# Side-chain swaps in a nanobody against a winged helix protein

The target is a winged helix DNA-binding domain-containing protein from Thermofilum: MHKTNDVAYLLRNLNSELFNSKRFMIVSLLYIFGKMKLSELRKILDLSWGDLDTHIKKLVEQGYVELWKEPGEKKVLETVAYLTEKGRQEYEKLYDVLRAISSQIETK

The starting nanobody, numbered sequentially along its chain, is: QVQLVESGGGLVQPRGSLRLSCAASGFTFSSVAMSWYRQAPGKEREMVSTINKGGNLTNYSDSVKGRFTISRDNAKNTVYLHMNSLKPEDTAVYYCNARIPKRDPWGQGTQVTVSS

Computed backbone of the complex, before any changes:
């Protein structure tokens, strides 16, 4: 039986798909600000389109992000990313793990 | 149905200030992030600023960072854009947008004109 104060258990149970730097930033923006156009994500995070595409695809494969096409102002469809309920739940679990680990910092 | 009504635009001198308001209805305002966009004549609509549902986290485009402040009042279902140090380049129609999944609601916009 593993508890939240078992460091080895906490580290082994970090969600490795979300605890990637680029994917963490993407999901954090979606969690904080809601849906976002891929162009907005790329600009805010200063990513190449290739980097964004790679990480978005992994998030979609895991069921954490959903993509939709919406009519844009340029008369072309724009791709918009949404955080799924599964993605929200997994992000919140990751936050709980990070908070437990970071409690050592707060006691300083 | 979602309604967004922008107000507070007008004509202002360079280096002047203006406060825009957006009154929202038809959704749970306190659970949704809000954005300001702007569109100058002949230009694409661009994001200016975004604020999370709690009002404590924001993002700004580089062109307005340090000059504009987004805020919200969840008790009044209103989002604000405080614009300082205005420049002629800030001349545009300003729109608020509610970041609701699978909907893209927009208001009529409010015109801001910075004369030289």

All structures and effects described here are computed rather than measured, so real binding may differ.

Variant 1. The template, meaning the best design so far, is initially the starting nanobody. Its CDR2 residues Ile51 and Thr58 only graze target Phe33. What follows from swapping Ile51 to Pro and Thr58 to Ser? Result: The variant is predicted to bind much worse, with no reliable placement on the target. Proline may distort the strand leading into the loop, but neither swap is tested alone.

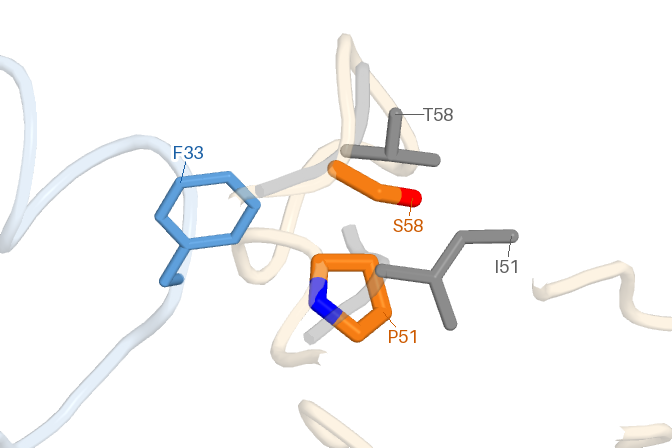
Ile51 to Pro and Thr58 to Ser, overlaid on the template's pose near target Phe33, with old side chains gray, new ones orange and target residues blue. Here and below, any dashes link polar atoms that lie close in one sampled model; the description keeps to bonds found in a majority of the models.

Variant 2. Binder Lys53 in CDR2 brushes target Ile32, while Asp104 in CDR3 sits near the like-charged target Glu70. What if both become Phe? Result: The predicted effect is negative. The binding pose becomes uncertain, so contacts cannot show which ring is responsible.

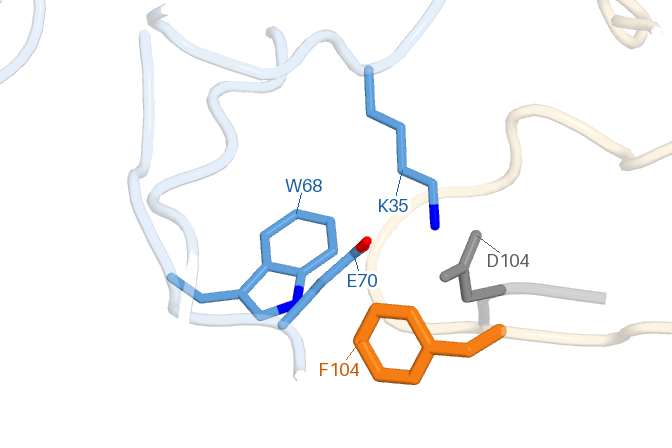
Asp104 to Phe, with target Lys35, Trp68 and Glu70.

Variant 3. Pro101 in CDR3 lightly touches target Lys35 and Tyr82. How does Pro101 to Phe fare? Result: Binding is predicted to be far weaker, and no dependable pose emerges. The loop may need proline's rigidity.

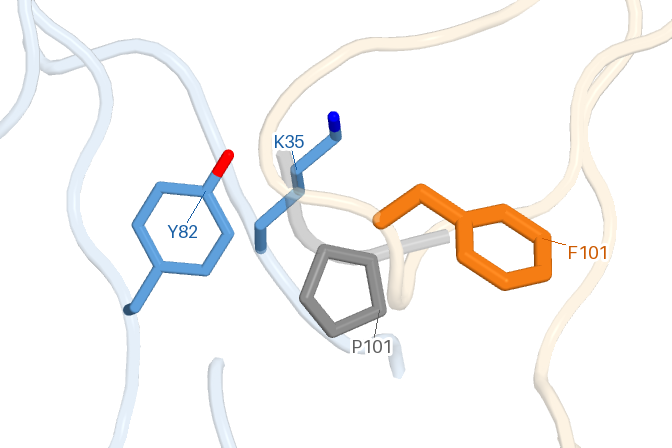
Pro101 to Phe, with target Lys35 and Tyr82.

Variant 4. What about the smaller swap Pro101 to Thr, at the same spot beside target Lys35 and Tyr82? Result: This variant is predicted to bind worse. Threonine grazes only Lys35, and that target residue loses its packing with binder Arg99 and its backbone hydrogen bond with binder Arg103. Proline probably helps position its neighbours.

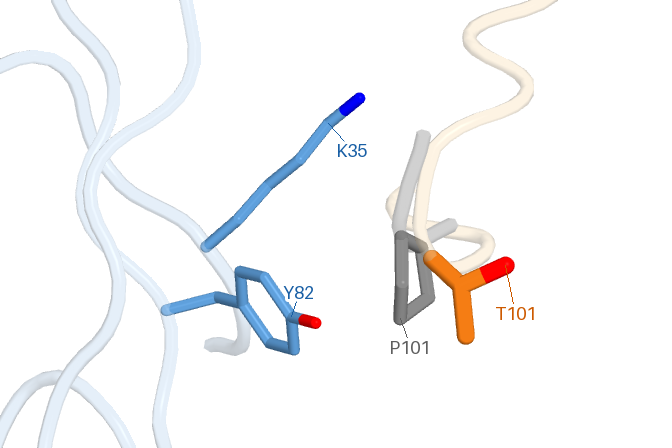
Pro101 to Thr, with target Lys35 and Tyr82.

Variant 5. Lys102 in CDR3 rests against target Trp68 and Tyr82. What does Lys102 to Tyr do? Result: Predicted binding is about the same, and the template stays. Tyrosine keeps that packing and adds hydrogen bonds to target Glu66 and, through the backbone, Tyr82. The contacts do not explain the lack of gain.

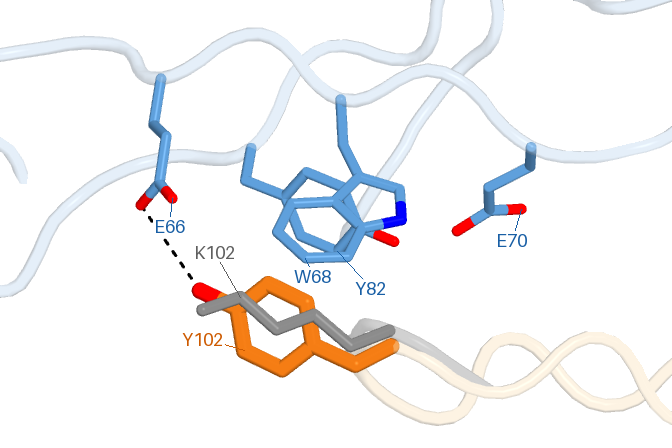
Lys102 to Tyr, with target Glu66, Trp68, Glu70 and Tyr82.

Variant 6. Asn52 in CDR2 lies against target Ile32 and Phe33. How does this hydrophobic patch respond to Asn52 to Trp? Result: The predicted effect is strongly negative, with no trustworthy pose. The indole is probably too large for the space.

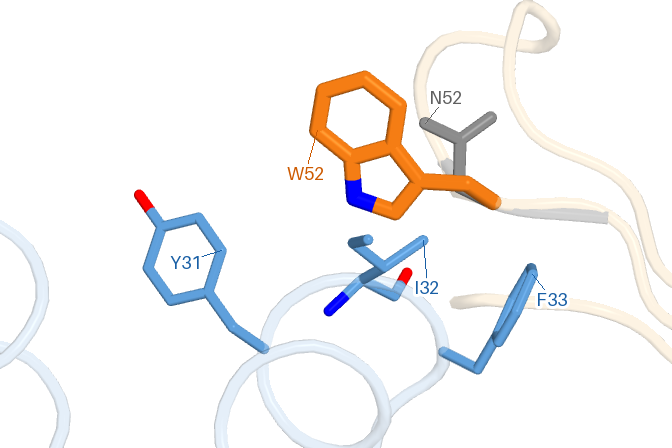
Asn52 to Trp, overlaid on the template's pose, with target Tyr31, Ile32 and Phe33.

Variant 7. Binder Asp104 puts a negative charge near target Glu70. Does Asp104 to Thr matter? Result: Predicted binding hardly changes, and the swap is dropped. Threonine only skims target Lys35. Binder Arg99 and Arg103 trade contacts with Lys35 for target Phe33 and Glu70, respectively, while binder Lys102 leaves target Trp68 for Lys35. Gains and losses may cancel.

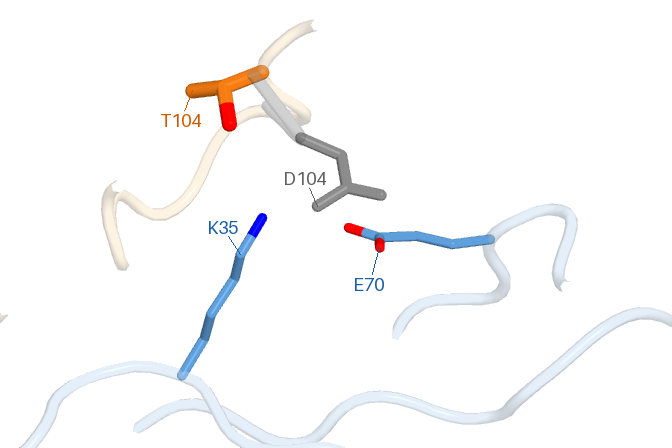
Asp104 to Thr, with target Lys35 and Glu70.

Variant 8. Asn59, at the end of CDR2, contacts target Phe33 and Ile44. What is the effect of Asn59 to Tyr? Result: The variant is predicted to bind better and becomes the template. Tyrosine meets the same residues, and its ring probably covers their nonpolar surface better than a small amide. Framework Arg45 also gains a backbone hydrogen bond with target Glu73.

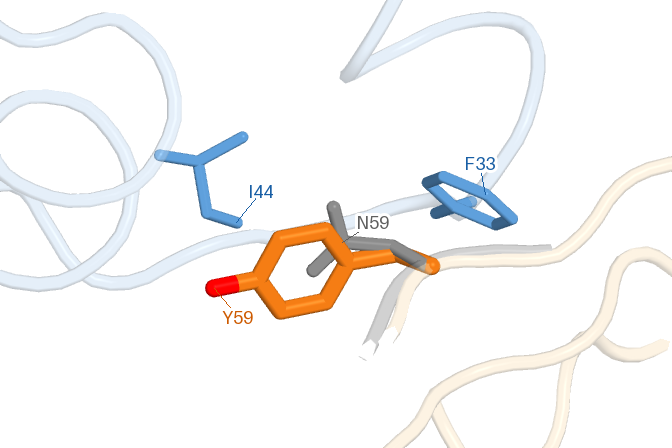
Asn59 to Tyr, with target Phe33 and Ile44.

Variant 9. Binder Asp104 still neighbours target Glu70. What does Asp104 to Leu bring? Result: The predicted effect is neutral, so aspartate stays. Leucine settles against target Glu70 and Pro71, but as with threonine, removing the charge yields no clear benefit. The repulsion seems minor.

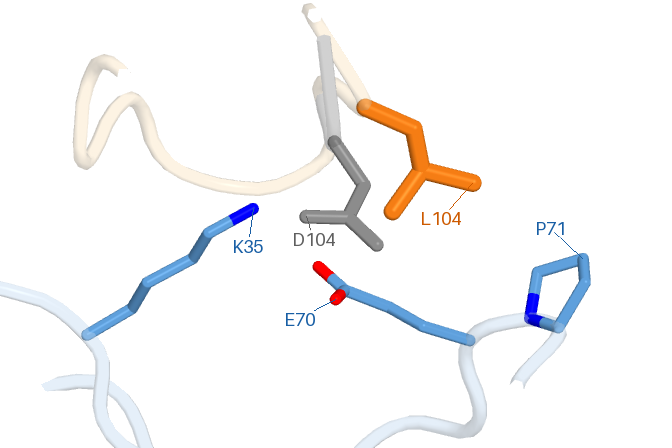
Asp104 to Leu, with target Lys35, Glu70 and Pro71.

Variant 10. Arg99 in CDR3 forms a salt bridge with target Glu40, hydrogen bonds to the backbone of target Phe33 and Lys35, and leans on Lys35. What happens with Arg99 to Ile? Result: The variant is predicted to bind much more weakly. Isoleucine touches target Gly34 and Lys35 but offers neither charge nor side-chain hydrogen bonds, the likely cause. Framework Gln39 also loses its hydrogen bond to target Glu73.

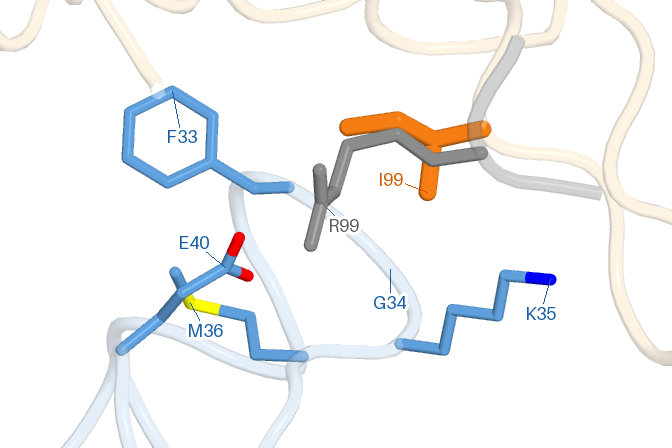
Arg99 to Ile, with target Phe33, Gly34, Lys35, Met36 and Glu40.

Variant 11. Binder Lys102 still contacts target Trp68 and Tyr82. How does Lys102 to Tyr behave now that the template carries Tyr59? Result: Again, predicted binding is essentially unchanged, and lysine stays. The same packing and hydrogen bonds to target Glu66 and Tyr82 appear, suggesting that they add little overall.

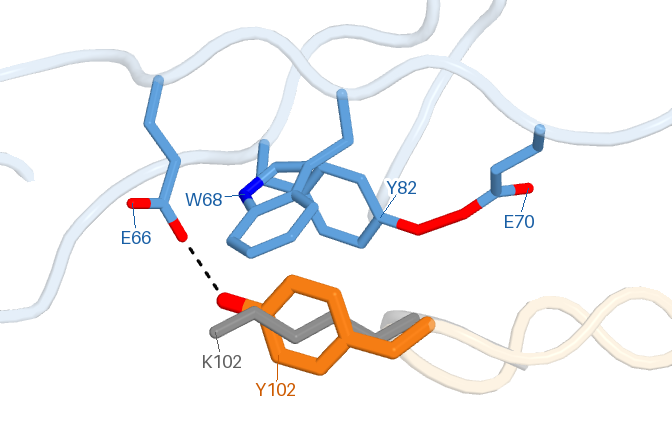
Lys102 to Tyr, with target Glu66, Trp68, Glu70 and Tyr82.

Variant 12. Leu57 in CDR2 rests on target Ile32, and binder Asp104 is near target Glu70. What comes of Leu57 to Asp with Asp104 to Ser? Result: The predicted effect is large and negative. Asp57 meets target Ile32 and Phe33, while Ser104 grazes target Lys35. The backbone bond to Lys35 passes from binder Arg103 to Lys102, which leaves target Tyr82. A charge against a hydrophobic patch is the likelier culprit, since other single swaps at 104 are tolerated, but this pair cannot prove it.

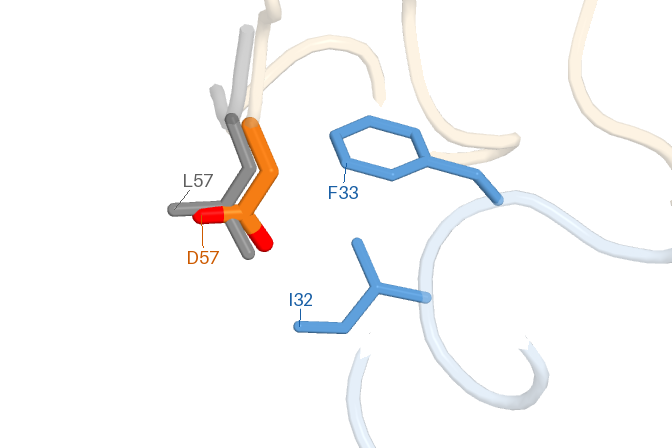
Leu57 to Asp, with target Ile32 and Phe33.

Variant 13. Thr50 in CDR2 contacts target Phe33, and Arg103 in CDR3 makes a backbone hydrogen bond to target Lys35. What do Thr50 to Ala and Arg103 to Trp do together? Result: The variant is predicted to bind more tightly, and both swaps enter the template. Both positions keep their contacts. Binder Arg99 gains packing on Phe33, while binder Asn52 loses it and framework Met47 leaves target Glu40. Alanine may make room around Phe33, but the credit cannot be divided.

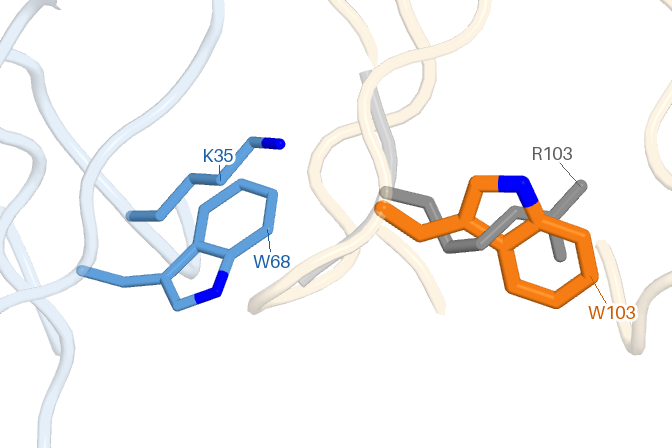
Arg103 to Trp, with target Lys35 and Trp68.

Variant 14. Binder Thr58 makes only glancing contact with target Phe33. What does Thr58 to Trp change? Result: Predicted binding stays about level, and threonine remains. Framework Met47 regains target Glu40, but tryptophan still only skims Phe33, so it probably points away from the interface.

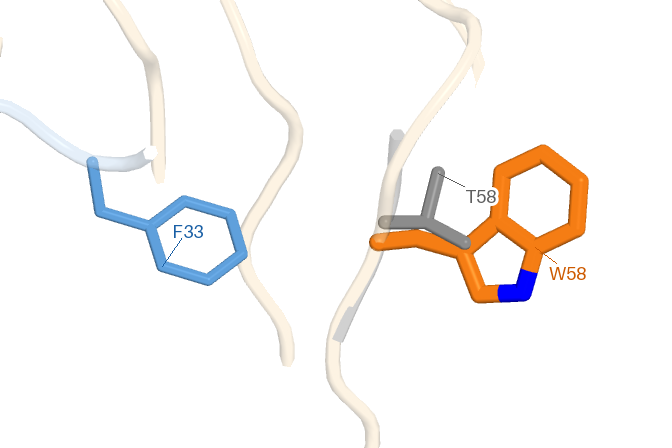
Thr58 to Trp, with target Phe33.

Variant 15. Ala33 in CDR1 sits against target Phe33, and binder Arg99 engages target Phe33, Lys35 and Glu40. How do Ala33 to Trp and Arg99 to Phe fare? Result: The variant is predicted to bind far worse and has no reliable pose. Losing arginine's polar bonds could suffice, as variant 10 suggests, and tryptophan may add crowding.

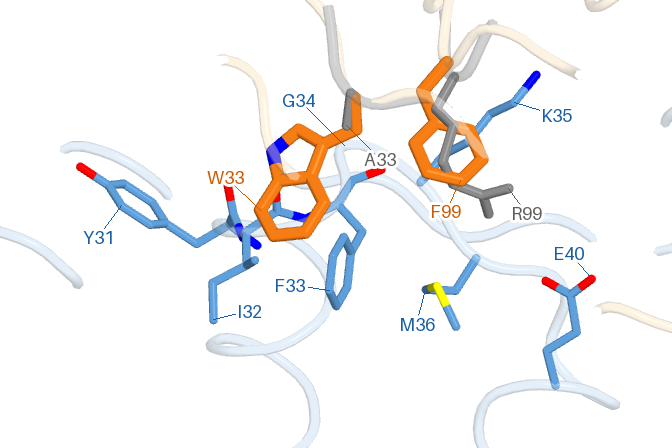
Arg99 to Phe and Ala33 to Trp, overlaid on the template's pose, with target residues Tyr31 through Met36 and Glu40.

Variant 16. Ile100 in CDR3 hydrogen bonds to target Lys35 through its backbone. What is the effect of Ile100 to Arg? Result: The predicted effect is positive, and this becomes the template. The backbone bond persists. Binder Lys102 gives up target Trp68 and Tyr82 for a backbone bond to Lys35, while binder Trp103 and Met47 gain packing on target Glu70 and Glu40, respectively. Arginine adds no contact of its own, so it may act by resettling the loop.

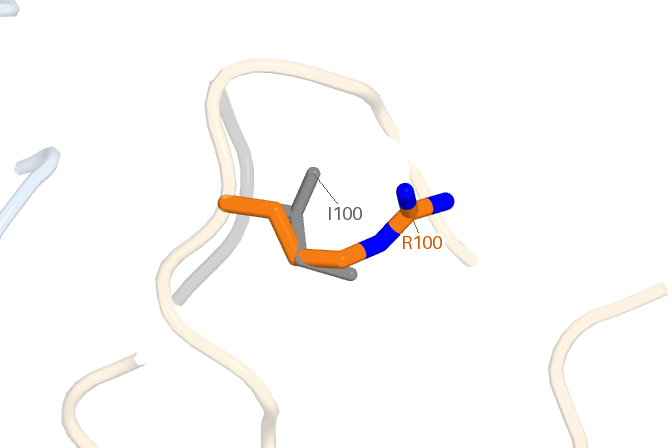
Ile100 to Arg, with no target residue close enough to draw.

Variant 17. Binder Ala33 contacts target Phe33, and binder Pro101 now rests on target Tyr82. What follows from Ala33 to Thr with Pro101 to Met? Result: Much weaker binding is predicted. Thr33 keeps Phe33 and hydrogen bonds to the backbone of target Ile32, but Met101 only brushes target Lys35. Binder Arg99 shifts its packing from Lys35 to target Met36, binder Lys102 regains target Trp68, and binder Asp104 forms a salt bridge with Lys35. Losing proline plausibly outweighs these additions, as in variants 3 and 4, though threonine may contribute.

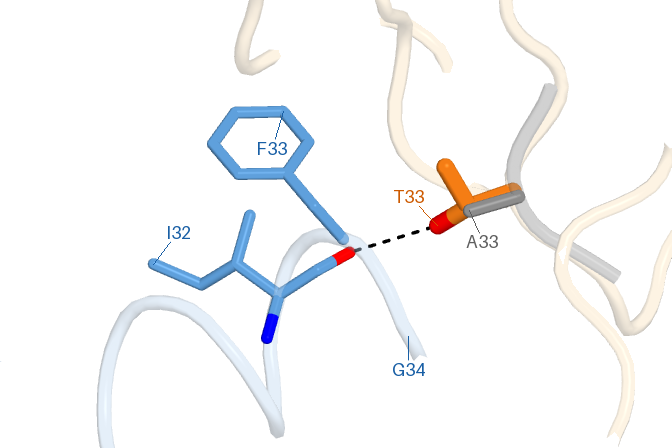
Ala33 to Thr, with target Ile32, Phe33 and Gly34.

The best design overall is variant 16, which carries Thr50 to Ala, Asn59 to Tyr, Ile100 to Arg and Arg103 to Trp. It has a confidently modelled interface and is predicted to bind far better than the start.

Its sequence is: QVQLVESGGGLVQPRGSLRLSCAASGFTFSSVAMSWYRQAPGKEREMVSAINKGGNLTYYSDSVKGRFTISRDNAKNTVYLHMNSLKPEDTAVYYCNARRPKWDPWGQGTQVTVSS

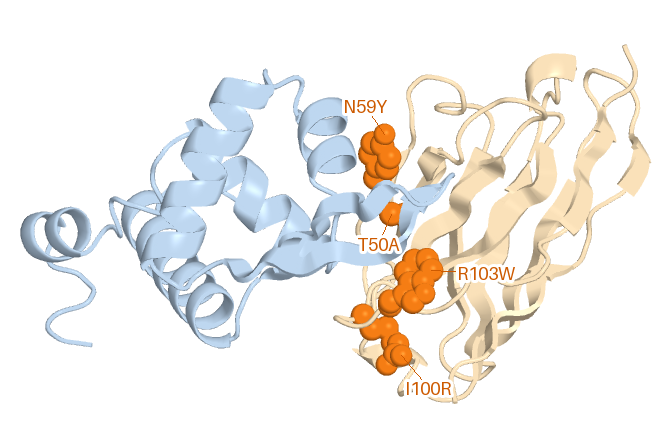
The final complex, with the target pale blue, the binder pale orange and the changed side chains as orange spheres.

The predictions favor a binder that covers the target's helical patch of Ile32, Phe33 and Ile44 with fitted, uncharged side chains: small ones at binder positions 33, 50 and 52, leucine at 57 and an aromatic ring at 59. They favor Arg99 pairing with target Glu40 and reaching the backbone of target Phe33 and Lys35, with Pro101 apparently shaping CDR3 for backbone bonds to Lys35. The best design also has arginine at 100 and Trp103 against target Glu70 and Pro71, while framework Tyr37 and Met47 meet target Glu40, and framework Gln39, Glu44 and Arg45 meet target Glu73. Binder positions 58, 102 and 104 tolerate the single swaps tried without predicted gain. The predictions argue against replacing Arg99 or Pro101 and against bulk at 52 and, less certainly, against bulk at 33, proline at 51 or a negative charge at 57.